# Design review: a 76-residue minibinder against a phage baseplate plug domain

The target is the cyanophage baseplate Pam3 plug gp18 domain-containing protein, and the sequence shown may be one domain of it.

Target sequence: MATTFYEVPLSGAPQTFSASINGTTYNLRFTYQNVDQGGWVLDIADASGNAIVQGIPLVTGADLLAQYGYLGLGAGLFVTTDGDPDAVPTFDNLGTTSHLYVAITT

Starting binder sequence: QKRKRPPRLEFPPNLKDLSKEDAEEIRAFFKERGIDLGDNPEEWEFDEDGIYLTAEEIAEFPPRLRRYIEIVIPPQ

Computed backbone of the complex, before any changes:
């Protein structure tokens, strides 16, 4: 059993795009909540735009999808920050020094 | 362990509603990076290998236009 990490390159701004993960297309929406406990947030929808899960905070140190195995996406999501594995992405560093990875176990 | 390619992009079907201005911006983005998509967005197709840019290049894609691309994982 091996896990491979694939980077999903992000722009440094709110964005929406499609990702095909193991042949299944998902729509990913990244927004920034500029509030006290805010930060970057991910919403995931299916190819038709129907919501699958919303409000996932981009944090480091854990699989963002750990609580959502029942949805059957077949992949994990991980965030890293260069130089500090515990730092969460900031508004200014998304896609430059903070990174999103899809983890696929085969 | 498989060797991984850089992230791969595809254009979704149905680019017909892409504005002329947005299409020119997308075409210019790729042309600056050595990829000539051509003048007609309806002909912007991937061959089996797709379009490969570095992660840094994909991160530079205009955020408001990212809805017109799909990131393929694994890239094949």
């Amino acid at each position: 059993m091996a896990t491979t990490f694939y980077e999903v390159p992000l722009s440094g701004a709110p964005q929406t795009f499609s990702a095909s993960i193991n042949g299944t297309t998902y729509n990913l929406r990244f927004t920034y909540q500029n509030v006290d406990q805010g930060g970057w947030v991910l919403d995931i929808a299916d190819a038709s735009g129907n919501a699958i899960v919303q409000g996932i905070p981009l944090v480091t140190g854990a699989d963002l999808l750990a609580q959502y195995g029942y949805l059957g996406l077949g992949a994990g999501l991980f965030v890293t920050t260069d130089g500090d594995p515990d730092a969460v992405p900031t508004f200014d560093n998304l896609g430059t020094t903070s990174h999103l990875y899809v983890a696929i176990t085969t | 362990q498989k060797r991984k390619r850089p992230p791969r992009l595809e254009f979704p079907p149905n680019l017909k509603d892409l504005s002329k201005e947005d299409a020119e911006e997308i075409r210019a983005f790729f042309k600056e990076r050595g990829i000539d998509l051509g003048d007609n967005p309806e002909e912007w197709e991937f061959d089996e290998d797709g379009i490969y840019l570095t992660a840094e290049e994909i991160a530079e894609f205009p955020p408001r236009l990212r809805r017109y691309i799909e990131i393929v994982i694994p890239p094949q």

The structures here, and every statement about better or worse binding, come from a structure prediction model; nothing was measured in a laboratory.

## The first helix

Trial 1 was P13D, near the start of the binder's helix 1. What P13D did to predicted binding was strengthen it. Neither P13 nor D13 held a steady contact with the target, so the gain was not a direct one. Elsewhere, the binder's N-terminal arm settled closer: K2 packed on the target's F5, R3 paired with F5 backbone to backbone, and K4 hydrogen-bonded to Y101. In exchange, R66 lost its packing on L10, and E70 lost A19 and S20. The contacts do not show why a change at 13 should move the arm. D13 was carried into the working design.

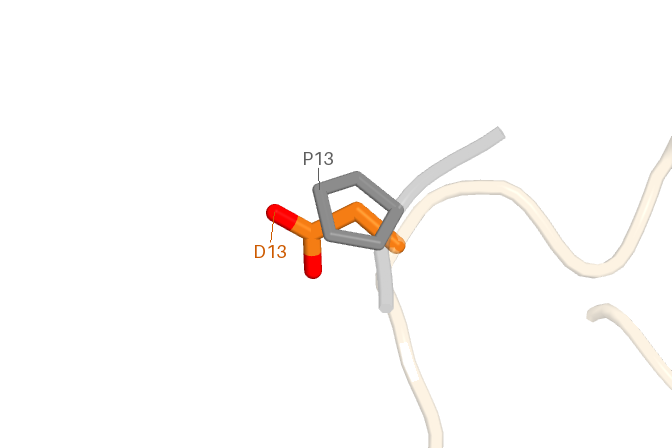
Close-up of P13D, old side chain gray and new one orange; no target residue, which would be blue, is close enough to be drawn. Each close-up shows one of several predicted models, with close polar atoms joined by dashes; the discussion ignores those that don't recur across predictions.

## The last strand and the tail after it

Trial 2 was P74Y, in the loop just after the binder's strand 3. Swapping in Y74 was predicted to leave a far weaker binder of the target. P74 packed on the target's Y6, N22 and I104. Y74 kept all of that and added backbone pairing with S20 and N22, but the arm came loose: K2 and R3 lost F5, and R5 lost T4. The larger aromatic side chain may have crowded out the arm. P74 stayed.

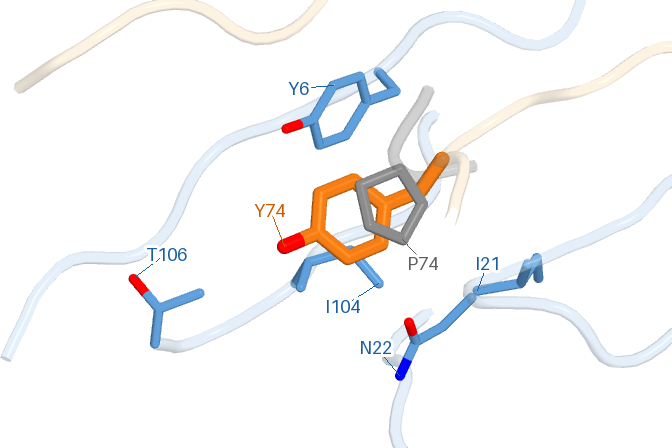
Close-up of P74Y, with target residues Y6, I21, N22, I104 and T106.

Trial 3 was I73R, within strand 3. Computed against the working design, I73R came out strongly negative for binding. I73 packed on the target's Y6, V102 and I104 while its backbone paired with S20 and N22. The model could not settle on a position for R73. The likely reason is polarity: a charged side chain is a poor replacement for isoleucine among these largely nonpolar neighbors. I73 stayed.

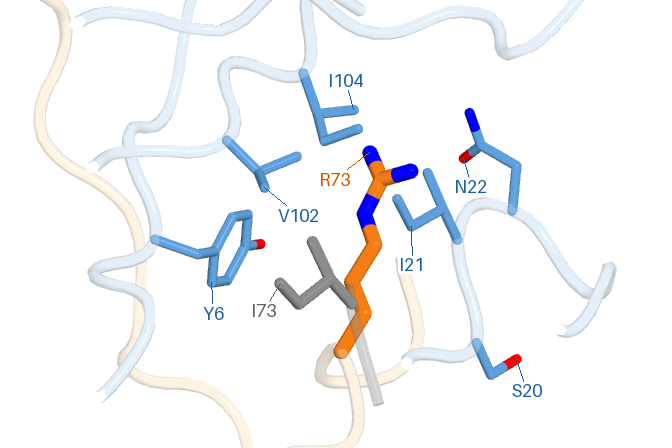
Close-up of I73R, the variant laid onto the earlier design's pose, with target residues Y6, S20, I21, N22, V102 and I104.

Trial 4 made two substitutions, K4I in the N-terminal arm and I71W in strand 3. With both introduced, the model expected much looser binding. K4 had packed on and hydrogen-bonded to the target's Y101. I71 had packed on V8, P9, F17 and A19, with its backbone paired to S18 and S20. Neither new side chain was placed reliably. Tryptophan is much bulkier than isoleucine and may not have fitted, but the trial cannot divide the blame between the two changes. The working design kept K4 and I71.

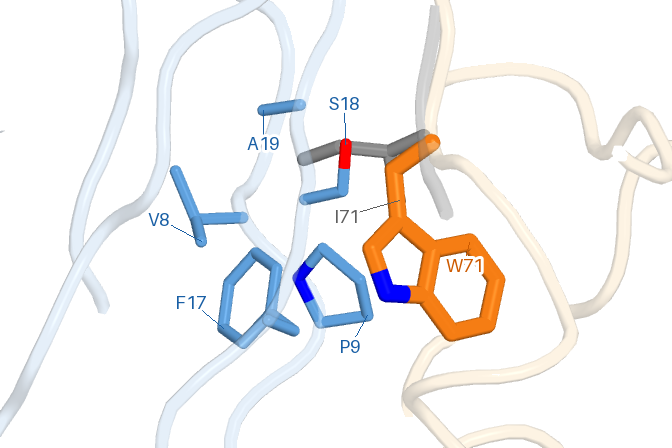
Close-up of I71W, with target residues V8, P9, F17, S18 and A19.

Trial 5 was P74L, back in the loop after strand 3. Relative to the working design, P74L made the predicted interaction with the target weaker, though not drastically so. L74 still packed on Y6, N22 and I104, just as P74 did. Around it, E70 gained a hydrogen bond to T25 and I73 gained packing on I21, while R5 lost its backbone pairing with F5 and I71 lost V8 and A19. As with tyrosine, the local contacts survived and the arm suffered, which is consistent with extra bulk being unwelcome here. P74 stayed.

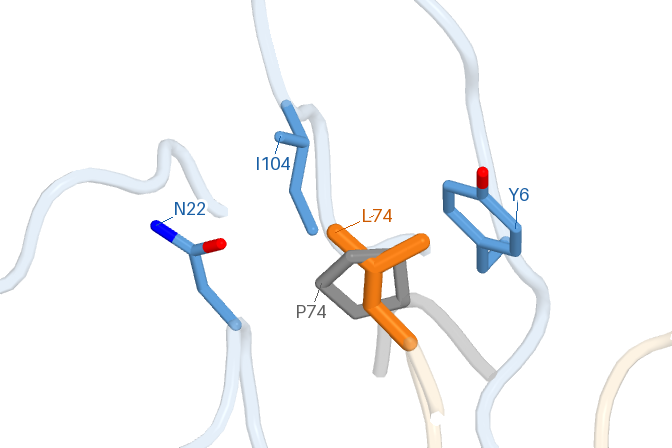
Close-up of P74L, with target residues Y6, N22 and I104.

## The N-terminal arm and the third helix

Trial 6 was R3K, in the arm. What R3K did to predicted binding was leave it about as it was. R3 packed on the target's T4 and paired through its backbone with T3 and F5; K3 kept T4 and F5 but lost T3. R5 gained backbone pairing with E7, and K4 lost its hydrogen bond to Y101. Lysine carries the same positive charge as arginine, which may be why little changed. The substitution was not carried forward.

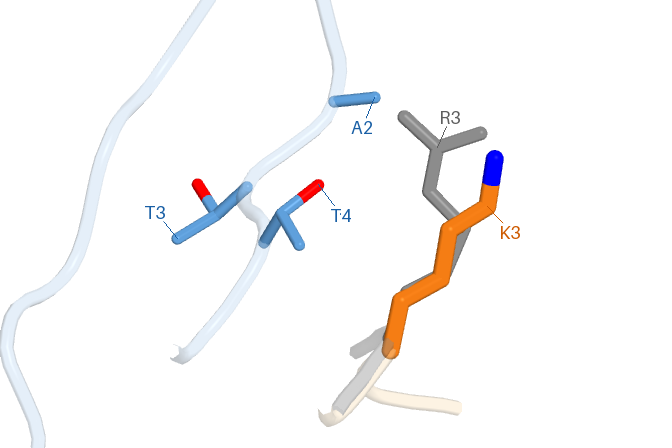
Close-up of R3K, with target residues A2, T3 and T4.

Trial 7 was A59E, on helix 3. Swapping in E59 was predicted to leave a weaker binder of the target. A59 only grazed L10 and S11. E59 brought a negative charge near the target's own E7, and although K4 formed a salt bridge with E7, R3 lost its pairing with F5, and I71 lost V8 and A19. A plausible reason is that a longer, acidic side chain had to fit where a small, neutral one had been. A59 stayed.

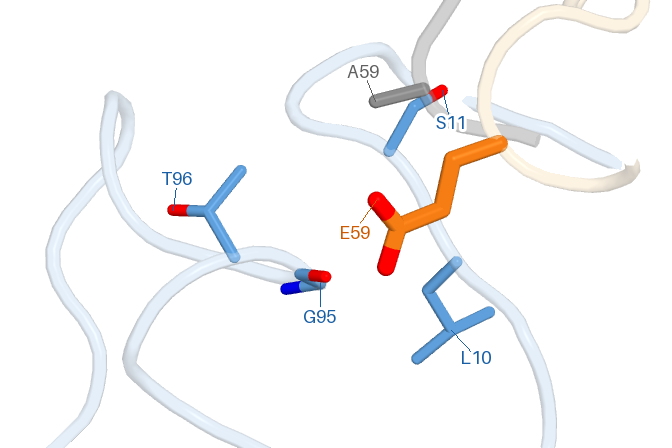
Close-up of A59E, with target residues L10, S11, G95 and T96.

Trial 8 combined R5L in the arm with I69V in the loop leading into strand 3. Computed against the working design, the pair was strongly negative for binding. R5 had packed on the target's T4 and Y6 and paired with F5 through its backbone, whereas I69 had only light contact with F17 and S18. The model placed neither replacement with any certainty. Leucine gives up arginine's charge, which may have mattered, but the pair was not separated. R5 and I69 stayed.

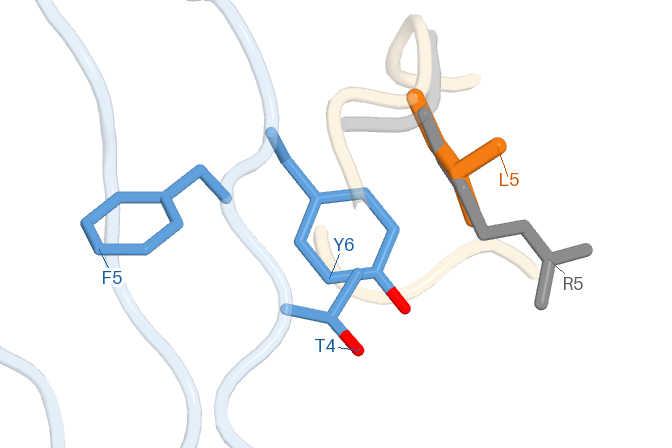
Close-up of R5L, with target residues T4, F5 and Y6.

Trial 9 was P7L, in the binder's short strand 1. With P7L introduced, the model expected tighter binding. P7 had packed on the target's E7 and P9; L7 packed on Y6 and P9 instead. R5 now hydrogen-bonded to the backbone of F5, and E70 gained a hydrogen bond to S18 and packing on A19. The costs were R3's pairing with F5 and all of K4's contact with Y101. Leucine's nonpolar side chain plausibly suits Y6 and P9 better than it would an acidic neighbor. L7 joined the working design.

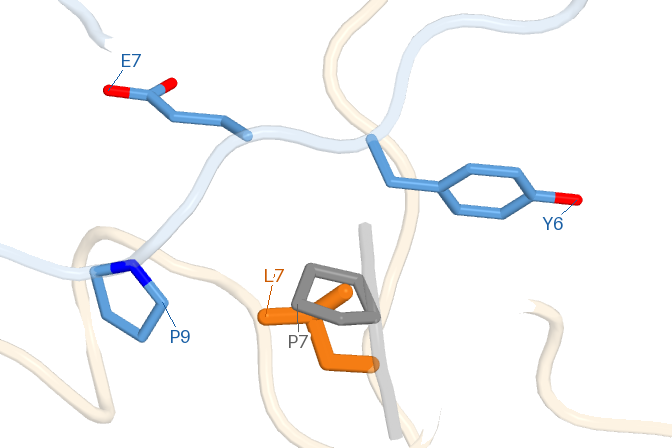
Close-up of P7L, with target residues Y6, E7 and P9.

## The fourth helix and the arm

Trial 10 was R66I, on helix 4. Relative to the working design, R66I made the predicted interaction neither clearly stronger nor weaker. R66 had hydrogen-bonded to the backbone of P9 and to Q15, and had packed on P9 and F17. I66 merely brushed T16 and F17, and R5 lost its contacts with T4, F5 and Y6. On the other side of the ledger, E70 gained S20 and T25, and I71 gained F17. Those gains may have offset the losses, but the contacts alone would not have foretold a tie. R66 stayed.

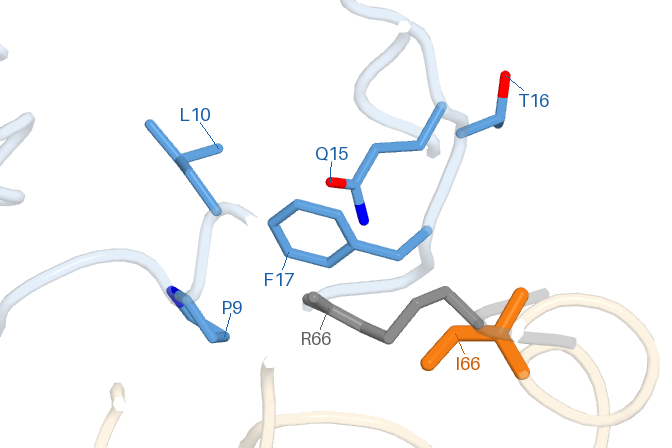
Close-up of R66I, with target residues P9, L10, Q15, T16 and F17.

Trial 11 joined K2R in the arm with L15I on helix 1. What the pair did to predicted binding was strengthen it. K2 had packed on the target's F5; R2 packed on both F5 and Y101. Residue 15 had no steady contact with the target before or after. Arginine's larger side chain may explain the wider reach at position 2, but the gain belongs to the pair, since neither change was tried alone. Both R2 and I15 were carried forward.

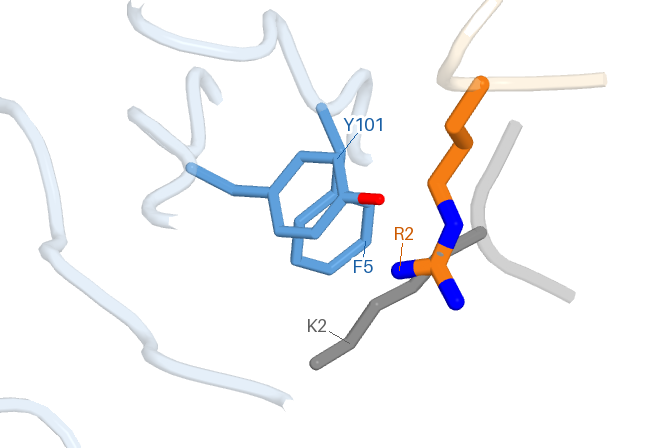
Close-up of K2R, the old binder laid onto the new pose, with target residues F5 and Y101.

Trial 12 combined A55N on helix 3 with P74R after strand 3. Swapping in both was predicted to leave a far weaker binder of the target. N55 kept A55's packing on P9 and exchanged packing on the target's E7 for a hydrogen bond to it. R74 gave up packing on Y6, N22 and I104, keeping only a hydrogen bond from its backbone to Y6. E70 gained T25, I71 gained F17 and P75 gained I104, but R2 lost F5, R3 lost H99 and R5 lost T4. A large, charged residue at 74 is a reasonable suspect, though not an isolated one. A55 and P74 stayed.

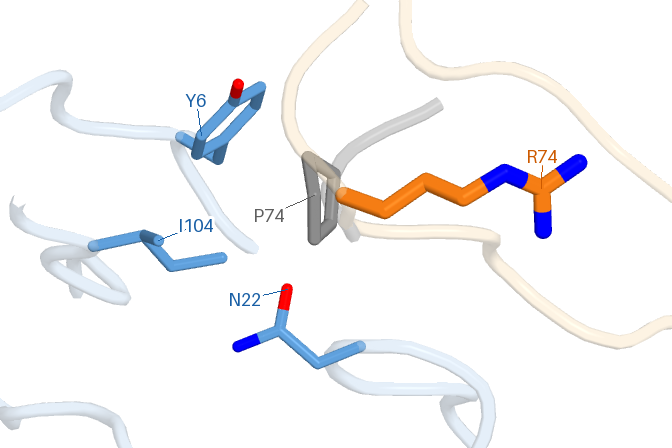
Close-up of P74R, with target residues Y6, N22 and I104.

Trial 13 was R5E, in the arm. Computed against the working design, R5E came out negative for binding. R5 packed on the target's T4 and Y6, and its side chain hydrogen-bonded to the backbone of F5. E5 managed only a light touch on Y6, while R3 lost H99 and L7 lost Y6. Glutamate is shorter than arginine and opposite in charge, and it did not replace those contacts. R5 stayed.

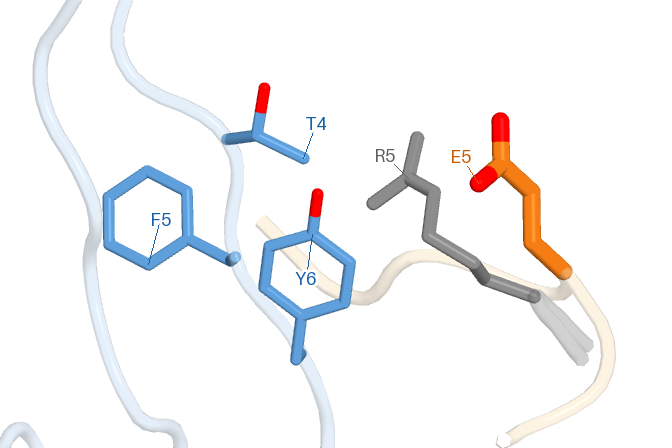
Close-up of R5E, with target residues T4, F5 and Y6.

Trial 14 was R5A, at the same position. With R5A introduced, the model expected looser binding. A5 held no steady contact with the target, so everything R5's side chain had provided was gone; R3 also lost H99, and R66 lost its packing on P9. Alanine is probably just too short. Because it is neutral, the result also suggests that losing arginine is costly even without a reversal of charge. R5 stayed.

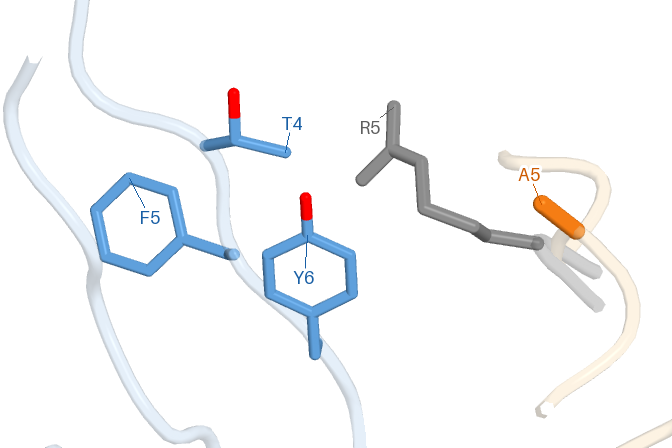
Close-up of R5A, with target residues T4, F5 and Y6.

## The third helix, the loop beyond it and the strands

Trial 15 paired I58D on helix 3 with E70S in strand 3. Relative to the working design, the pair made the predicted interaction much weaker. I58 had packed on the target's P9, and E70 had hydrogen-bonded to S18 while packing on S18 and A19. The model could not place either new side chain dependably. Putting a charged aspartate where isoleucine met a proline may have hurt, but the shares of the two changes are unknown. I58 and E70 stayed.

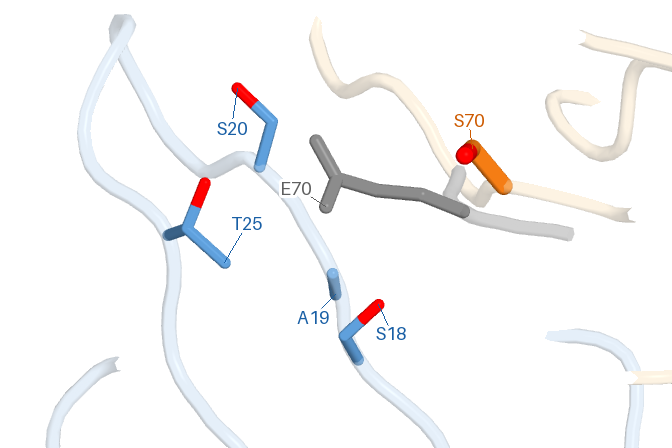
Close-up of E70S, with target residues S18, A19, S20 and T25.

Trial 16 was F61L, in the loop between helices 3 and 4. What F61L did to predicted binding was strengthen it. Neither F61 nor L61 held a steady contact with the target, and no contact changed elsewhere, so the interface offers no explanation. L61 was carried forward.

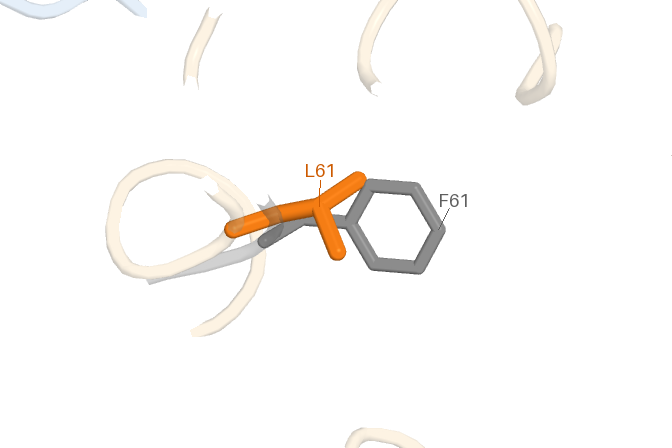
Close-up of F61L; no target residue is close enough to be drawn.

Trial 17 was A59L, on helix 3. Swapping in L59 was predicted to leave a far weaker binder of the target. A59 lightly touched P9, L10 and S11; L59 packed more firmly on P9 and L10. R66 gained a hydrogen bond to S11 but lost its hydrogen bond to P9's backbone and its packing there, and P63 lost A13. E70 gained T25 and I71 gained F17. Glutamate had also done poorly here, so size is a likely common problem: the larger side chain may have displaced its neighbors. A59 stayed.

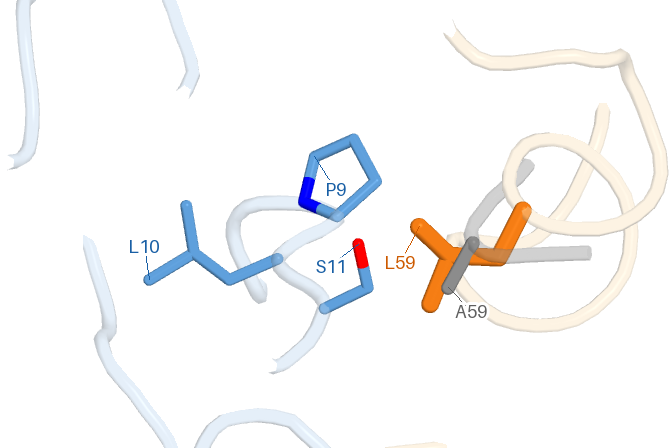
Close-up of A59L, with target residues P9, L10 and S11.

Trial 18 was L7E, in strand 1. Computed against the working design, L7E came out negative for binding. L7 packed on the target's Y6 and P9, while E7 of the binder only skimmed Y6, P9 and the target's own E7. I71 gained V8, but R5 lost T4 and F5, and P74 lost I104. Exchanging a nonpolar side chain for an acidic one beside an acidic target residue is the probable fault. L7 stayed.

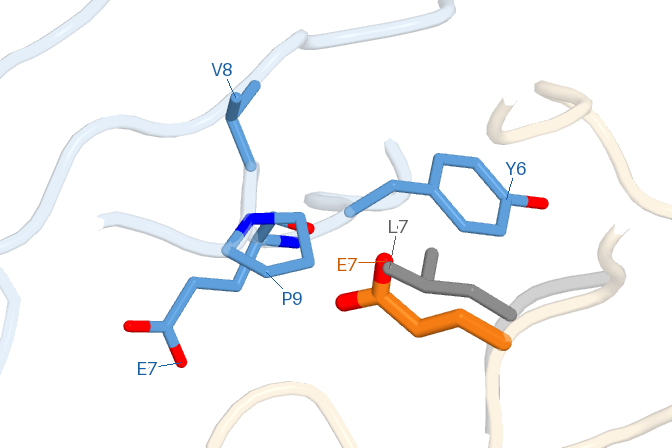
Close-up of L7E, with target residues Y6, E7, V8 and P9.

Trial 19 was E70H, in strand 3. With E70H introduced, the model expected essentially steady binding. E70 hydrogen-bonded to S18 and packed on S18 and A19. H70 did more: it hydrogen-bonded to both the side chains and the backbone of S18 and S20, and packed on S18, A19, S20 and T25. V72 lost its packing on S20, which may have offset some of this, but the contacts do not fully explain the tie. E70 stayed.

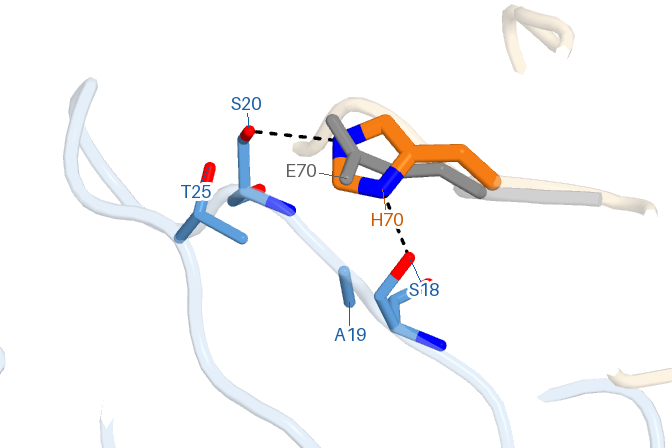
Close-up of E70H, with target residues S18, A19, S20 and T25.

The overall best was therefore the working design after trial 16, carrying K2R, P7L, P13D, L15I and F61L. It was predicted to bind far better than the starting design.

Final binder sequence: QRRKRPLRLEFPDNIKDLSKEDAEEIRAFFKERGIDLGDNPEEWEFDEDGIYLTAEEIAELPPRLRRYIEIVIPPQ

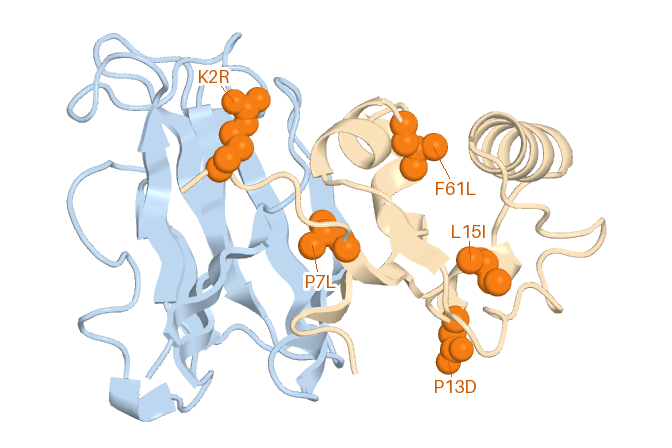
The whole final complex, target pale blue and binder pale orange, with the side chains that differ from the start as orange spheres.

## What this target wants from a binder

The predictions favor a binder whose last strand pairs with the target's S18 to N22 stretch. I71 and I73 supply that backbone pairing, and their side chains should stay nonpolar and of moderate size. Arginine at 73 was heavily penalized on its own; tryptophan at 71 failed only alongside K4I, so that warning is weaker.

Just past the strand, proline at 74 is favored. Tyrosine and leucine each did worse there despite keeping its contacts, and arginine failed as part of a pair. At 70, glutamate and histidine were predicted to serve equally well.

In the arm, position 5 calls for arginine, whose side chain reaches T4, F5 and Y6; alanine and glutamate both weakened predicted binding. Position 7 favors leucine against Y6 and P9, and an acidic residue should be avoided there. Position 3 accepted lysine in place of arginine.

On helix 3, position 59 should stay small, since both glutamate and leucine were worse. A55 and I58 sit against P9, but their replacements were tested only in pairs, so their own needs remain open. On helix 4, R66 makes many contacts, yet isoleucine was predicted to do about as well.

Finally, contacts are an incomplete guide. D13 and L61 improved the prediction without touching the target, while Y74 and L59 made good local contacts and still lost heavily. A new side chain should be judged by what it does to its neighbors as well as by what it touches.